A binder for this site has to cover the flat, greasy face of a β-sheet while also satisfying the charged and polar groups along its border. The target is an outer membrane β-barrel domain-containing protein from Kingella, and the binder is a 67-residue helical miniprotein. All structures and outcomes here are predictions from a model, and none has been checked by experiment.

Target sequence: MKKMILAAILATVSAVSMAEGTNGHFTGFGVGAELGATDWSDGGRTVADVNAVGSYGFAFPGTELVGQADVKYNFGNGRVYSDNGVSIKARNTFSVGYAQGYRVTPNIMPYAKVSYVSTDLKASSGGLFGSSRVHGVGVGVGAKMAVDSNVELGAEYQHARLSNSDFDGHLKTNSFNVGAAIRF

Starting binder sequence: SDELKEMIKENPGEFIALFQTAGPNMPPEILQFAYDYYAAQEDDLDEQEEDFLDALEDLLEEKEEQQ

In silico complex, binder last:
Amino acid sequence: MKKMILAAILATVSAVSMAEGTNGHFTGFGVGAELGATDWSDGGRTVADVNAVGSYGFAFPGTELVGQADVKYNFGNGRVYSDNGVSIKARNTFSVGYAQGYRVTPNIMPYAKVSYVSTDLKASSGGLFGSSRVHGVGVGVGAKMAVDSNVELGAEYQHARLSNSDFDGHLKTNSFNVGAAIRF
Amino acid sequence: SDELKEMIKENPGEFIALFQTAGPNMPPEILQFAYDYYAAQEDDLDEQEEDFLDALEDLLEEKEEQQ
Repeated sequence: MKKMILAAILATVSAVSMAEGTNGHFTGFGVGAELGATDWSDGGRTVADVNAVGSYGFAFPGTELVGQADVKYNFGNGRVYSDNGVSIKARNTFSVGYAQGYRVTPNIMPYAKVSYVSTDLKASSGGLFGSSRVHGVGVGVGAKMAVDSNVELGAEYQHARLSNSDFDGHLKTNSFNVGAAIRF
Repeated sequence: SDELKEMIKENPGEFIALFQTAGPNMPPEILQFAYDYYAAQEDDLDEQEEDFLDALEDLLEEKEEQQ
């Protein structure tokens, strides 16, 4: 995992180095928010997402390609499992991602995305508590639409596969989020 | 939320198609990062994840042929 995270960071830095500043929609520093839902597979529940998002977008010279690196923090603390006296909550979810988009028009940009995702799982049963952090890779697609010179809307679907390196188990999520961002 | 679960389960081909349409220009190191993660767990992947792994492999092969 650490080598893969380092490789992703190096790839993002390389992509930014190939880009030439900001030009047009979806570029520059951005802050935004998202609302949506995450479905936790294998008997889990669907929980609400409320994300704060920071991002940076950059254009590639002579093309309509735009890269966006982002970080997201989910304020949602949803119960993902509750049965047989066991309750599990997902908390403090964050992600770091890179989206590769193409402006099919000046105002519309479909994209593909790869993310590192990390979530704290807190279990409780009969007054006992324990927590463990799971992490992994999410893959997603989405589209963004510019609705003003510096305001964009977006929708994103993500599948993520999460685990803890100390355990053989894994968890899967499917998320759908819509949101808005302001670019500077 | 039940509608979201059904929509996600019933449209795996659309996810793959969208990813392959938008993904060819993704840096190969990022494609490789995702590929390595999922390929290491190939025996435990579900059908959607296997299709995605195949899509990643196709994108990586396409980039190697362009080199």

Initially, the binder's first two helices lie across the target's Ala112, Val114, Val137, Val139 and Val141, while its second and third helices reach the target's His159, Arg161 and His170. Substitutions always refer to the binder, and each round builds on the running best.

## Round 1: Positions 19, 33 and 37

Phe19→Leu + Phe33→Tyr + Tyr37→Leu is expected to hurt badly. In the starting design, Phe19 rests on the target's Ala112 and Val141, Phe33 covers its Val114 and Val137, and Tyr37 hydrogen-bonds to its Arg161 backbone. The variant has no reliable placement. Removing two rings and bringing a hydroxyl to a greasy patch could each contribute.

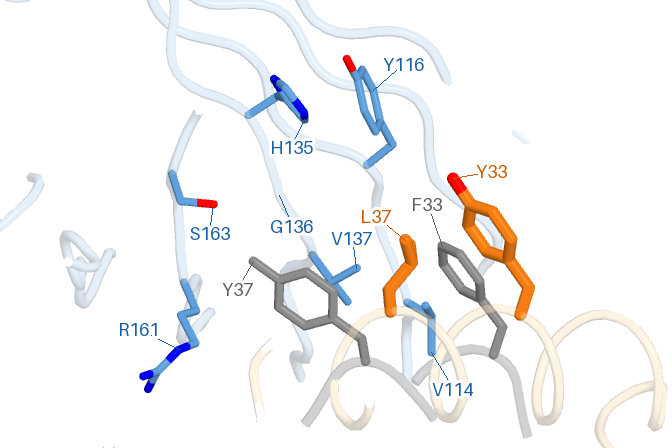
Tyr37→Leu and Phe33→Tyr near target Val114, Val137 and Arg161, with old side chains gray, new ones orange and target residues blue. Each close-up shows one of several predicted models, with close polar atoms joined by dashes; the discussion ignores those that don't recur across predictions.

## Round 2: Positions 22 and 26

With Ala22→Tyr + Met26→Tyr, predicted affinity falls sharply. The binder's small Ala22 lies against target Tyr111 and Ala112, and the flexible Met26, in the following loop, spans target Gln100 and Ala112 through Val114. The model cannot settle on a complex, perhaps because two rigid rings crowd this close approach.

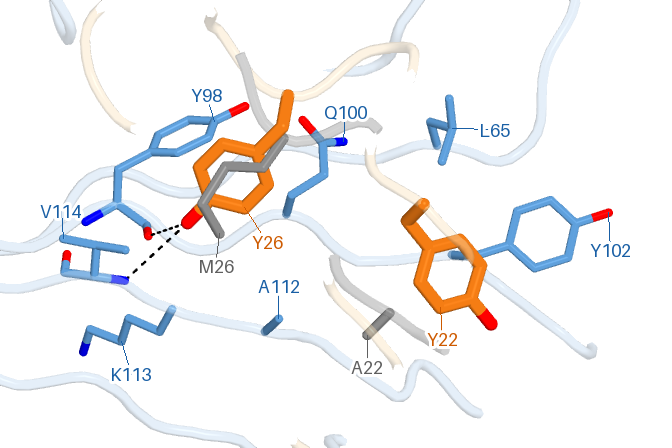
Met26→Tyr and Ala22→Tyr near target Tyr98, Gln100 and Ala112.

## Round 3: Positions 12 and 44

Pro12→Asp + Asp44→Asn ranks better and becomes the running best. Position 12 makes no lasting target contact either way. Asn44 keeps a backbone hydrogen bond to target Arg161 but gives up the salt bridge and the contacts with His170, while binder Gln48 gains a hydrogen bond to target His159. These contacts do not readily explain the gain. Replacing proline may steady the first helix, but that is an inference.

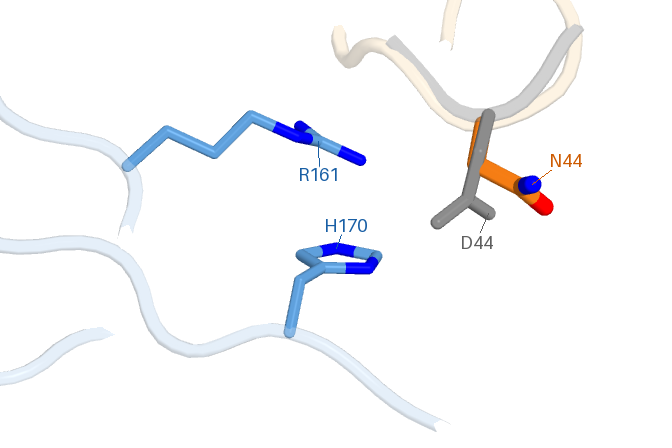
Asp44→Asn beside target Arg161 and His170.

## Round 4: Positions 7, 15 and 37

Met7→Phe + Phe15→Lys + Tyr37→Met is expected to be a much weaker binder. Phe7 touches target Phe176, as methionine does. Lys15 still reaches target Tyr157 but leaves Val141, and Met37, lacking tyrosine's hydroxyl, loses the hydrogen bond and packing with target Arg161. That loss and a new charge beside nonpolar surface are both plausible costs.

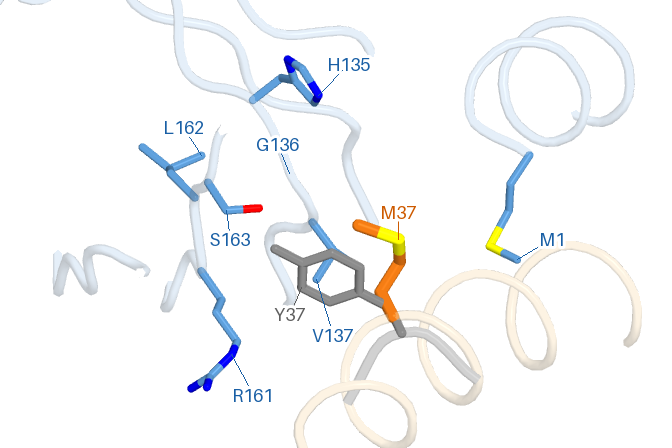
Tyr37→Met near target Met1, Gly136, Val137 and Arg161.

## Round 5: Positions 19, 33 and 34

Phe19→Leu + Phe33→Arg + Ala34→Lys ranks far worse. Binder Phe33 and Ala34 both sit on target Val114, so the substitutions bring two long, charged side chains to a hydrocarbon surface, while position 19 loses its ring. No dependable pose emerges. Burying charges without partners is a likely penalty.

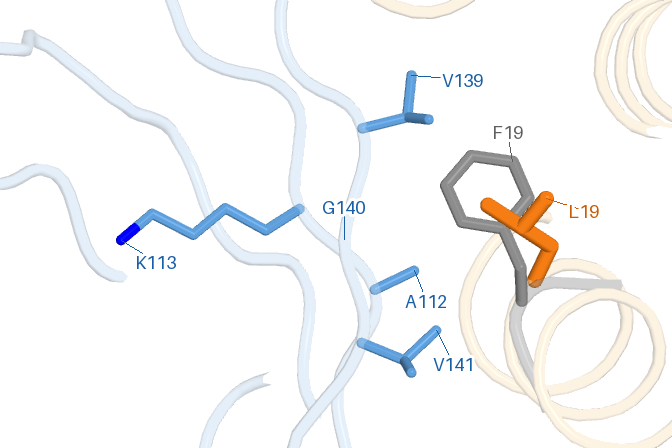
Phe19→Leu, with the variant laid onto the earlier design's pose, near target Ala112, Val139 and Val141.

## Round 6: Positions 15, 48 and 50

Predicted affinity rises with Phe15→Trp + Gln48→Phe + Glu50→Lys, and all three carry forward. Trp15 stays on target Tyr157, though it leaves Val141. Phe48 packs against target Tyr157 and His159, replacing glutamine's hydrogen bonds to them, and position 50 has no steady partner before or after. More aromatic surface around Tyr157 may help, but the credit cannot be divided.

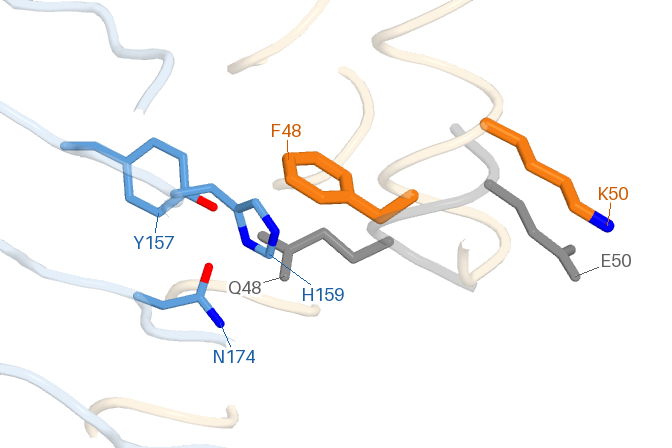
Gln48→Phe and Glu50→Lys, with target Tyr157, His159 and Asn174.

## Round 7: Positions 19, 23 and 30

Phe19→Trp + Gly23→Val + Ile30→Leu is expected to hurt greatly. In the running best, Phe19 covers target Ala112 and Val141, Gly23 just grazes Ala112, and Ile30 meets target Ala11, Tyr98 and Val114. The variant's placement is uncertain. Its new residues are all hydrophobic, so shape is a likelier problem than polarity. Valine is also poorly suited to a helix end.

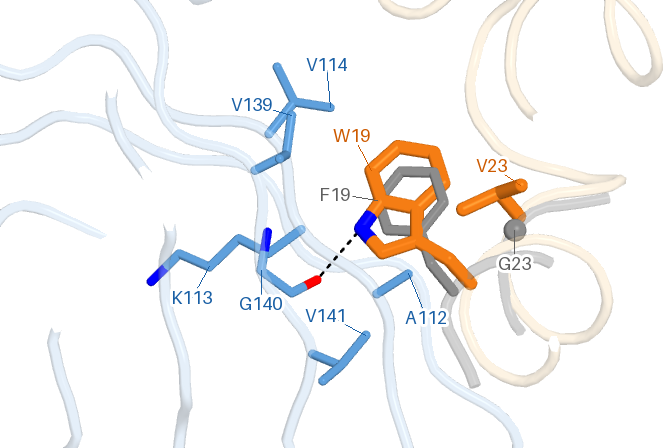
Phe19→Trp and Gly23→Val near target Ala112, Val114 and Val141.

## Round 8: Positions 18, 26 and 49

For Leu18→Val + Met26→Arg + Glu49→Arg, predicted affinity drops steeply. Binder Leu18 ordinarily reaches target Val141, Met26 lies beside target Lys113, and Glu49 forms a salt bridge with target Arg161. The model finds no convincing arrangement for the variant. Both arginines would approach positive residues, and valine may be too short to replace leucine.

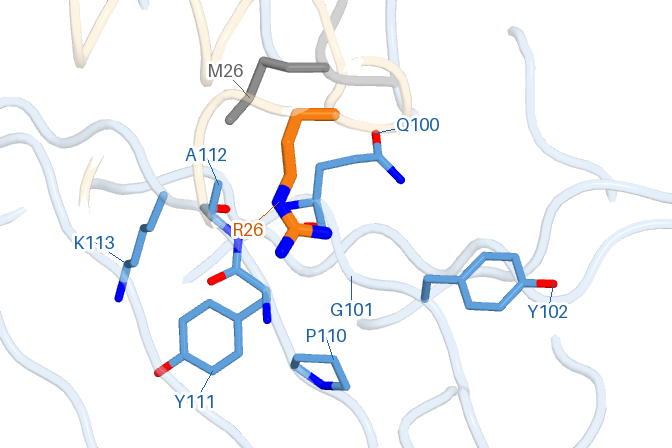
Met26→Arg, with the variant laid onto the earlier design's pose, near target Gln100, Ala112 and Lys113.

## Round 9: Positions 26, 44 and 49

Met26→Phe + Asn44→Asp + Glu49→Asp ranks much worse. Phe26 keeps methionine's partners and adds target Val114, but binder Ala22 loses target Tyr111, and binder Glu29 and Ile30 lose target Ala11. Asp44 trades its backbone hydrogen bond with target Arg161 for a salt bridge. The shorter Asp49 retains its polar bonds but stops packing on target His159 and Lys172. Disturbed packing may outweigh the added charge pair.

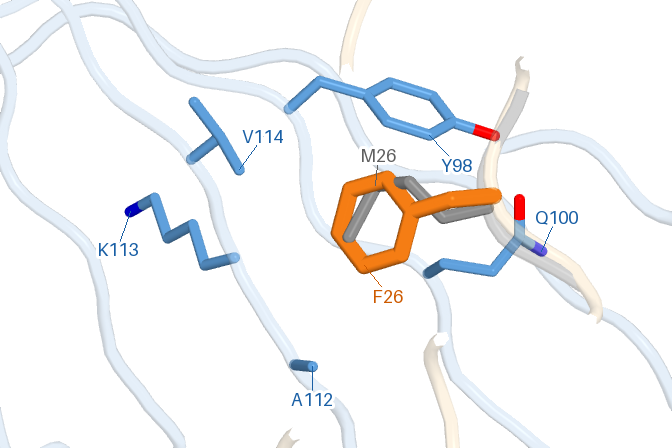
Met26→Phe among target Tyr98, Gln100, Ala112, Lys113 and Val114.

## Round 10: Positions 8, 26 and 41

Ile8→Phe + Met26→Phe + Gln41→Asn is expected to be a weaker binder. Phe8 extends isoleucine's reach from target Tyr157 and Asn174 to Ser175 and Phe176. Asn41 holds target His170 but loses the hydrogen bond to Arg161. Phe26 again adds target Val114 as nearby contacts with target Tyr111 and Ala11 disappear, suggesting that the ring may displace its neighbors.

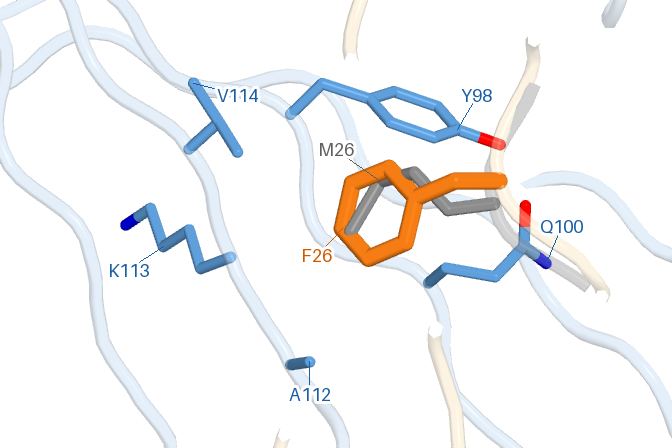
Met26→Phe against target Tyr98, Gln100 and Ala112 through Val114.

## Round 11: Positions 5, 26 and 52

Predicted affinity falls a long way with Lys5→Glu + Met26→Phe + Phe52→His. Lys5 forms a salt bridge with target Asp39, whereas Glu5 puts a like charge beside it. His52 still meets target Val139, but with a more polar ring, and Phe26 adds target Val114 as before. Repulsion is a reasonable suspect, though the other substitutions may share the blame.

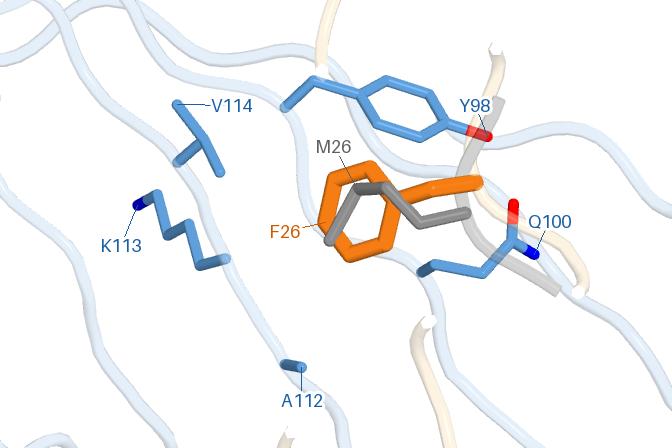
Met26→Phe, with target Tyr98, Gln100, Lys113 and Val114 nearby.

## Round 12: Positions 8, 41 and 48

Ile8→Phe + Gln41→Asp + Phe48→Asn is expected to help, and it becomes the running best. Phe8 adds target Asp39, Ser175 and Phe176 to isoleucine's contacts. Asp41 turns the hydrogen bond with target Arg161 into a salt bridge and keeps His170. Asn48 lets go of the target, while binder Trp15 spreads onto target Val139 and His159, perhaps using the vacated room. Phe8 also appears in round 10, so its value may depend on the accompanying substitutions.

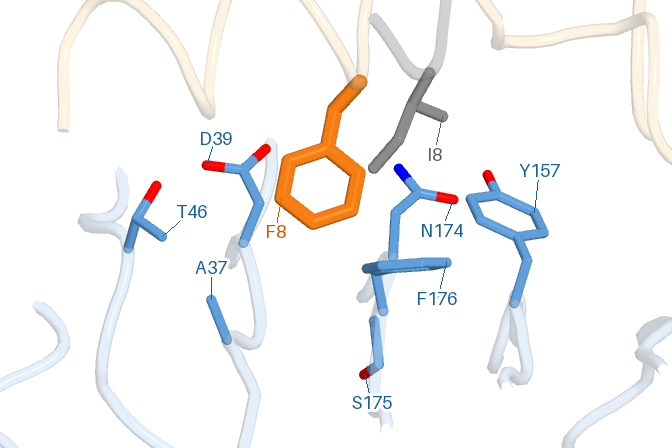
Ile8→Phe near target Asp39, Tyr157, Asn174 and Phe176.

## Round 13: Positions 15 and 22

Trp15→Phe + Ala22→Gln ranks far worse. The binder shifts, Phe15 loses tryptophan's hold on target Val139, Tyr157 and His159, and Gln22 leaves target Ala112. Binder Lys5 also loses its salt bridge to target Asp39. Since Phe15 packs well in the starting design, glutamine may be too large for alanine's place, although neither change is isolated.

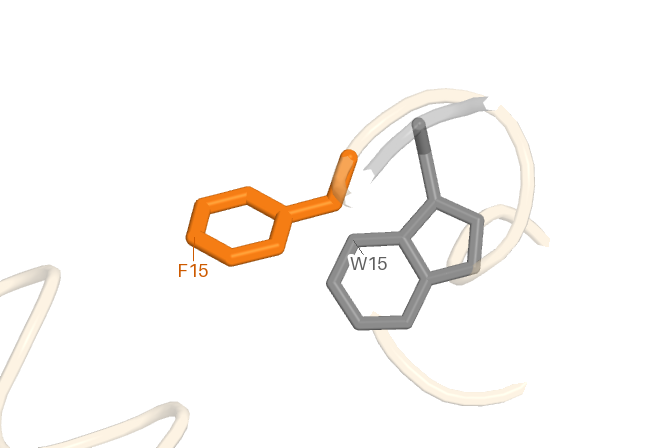
Trp15→Phe, with the old binder laid onto the new pose and no target residue close enough to be drawn.

## Round 14: Positions 15, 18 and 30

Trp15→Phe + Leu18→Phe + Ile30→Leu is expected to hurt considerably. Phe15 loses target His159 but gains Gly140 and Val141. Phe18 reaches beyond target Val141 to Pro110 and Tyr111, while Leu30 loses target Ala11. The contacts alone do not explain so large a decline, and touching more residues need not mean fitting better.

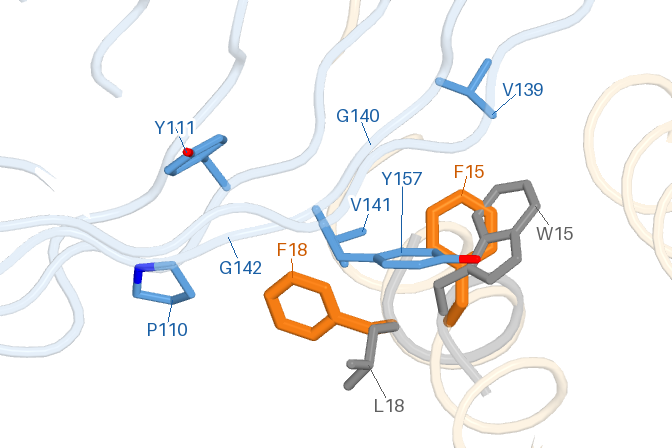
Trp15→Phe and Leu18→Phe near target Pro110, Tyr111, Val141 and Tyr157.

## Round 15: Positions 15, 22 and 41

Trp15→Phe + Ala22→Gln + Asp41→Gln is expected to be a far weaker binder. It repeats round 13's substitutions and also removes the charge that pairs with target Arg161. With no trustworthy pose, new contacts cannot be read, but crowding at target Ala112 and a lost salt bridge could both matter.

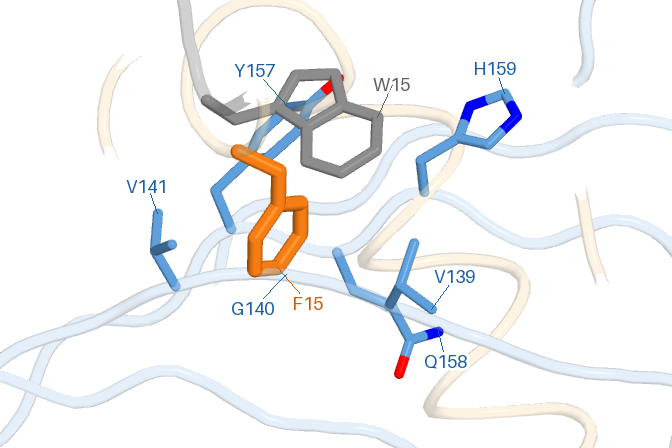
Trp15→Phe, with the variant laid onto the earlier design's pose, near target Val139, Tyr157 and His159.

## What the predictions favor

The best design comes from round 12. It ranks far better than the start, and its interface is confidently predicted. It carries Ile8→Phe + Pro12→Asp + Phe15→Trp + Gln41→Asp + Asp44→Asn + Gln48→Asn + Glu50→Lys.

Final binder sequence: SDELKEMFKENDGEWIALFQTAGPNMPPEILQFAYDYYAADEDNLDENEKDFLDALEDLLEEKEEQQ

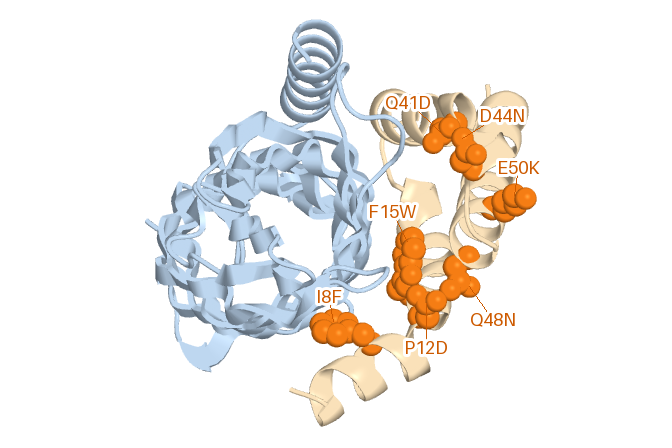
The whole final complex, with the target pale blue, the binder pale orange and side chains that differ from the start as orange spheres.

Because substitutions always come in groups, these preferences are inferences. The predictions favor a closely fitted nonpolar center, with binder Leu18, Phe19, Ile30, Phe33 and Phe52 over the target's valines, small Ala22 and Ala34 at close approaches, and flexible Met26 in the loop. Aromatic binder residues at 8 and 15 suit the surface around target Tyr157, and binder Tyr37 combines packing with a hydrogen bond to the target's Arg161 backbone.

At the border, the predictions favor complementary charges, with binder Asp41 and Glu49 at target Arg161, binder Asp46 at target Lys172, and binder Lys5 at target Asp39. Binder positions 44 and 48 can be neutral and need no steady packing. The changes to avoid are charges on the valine patch, like charges facing each other, loss of the ring at binder position 37, and bulky replacements at binder positions 22 and 26.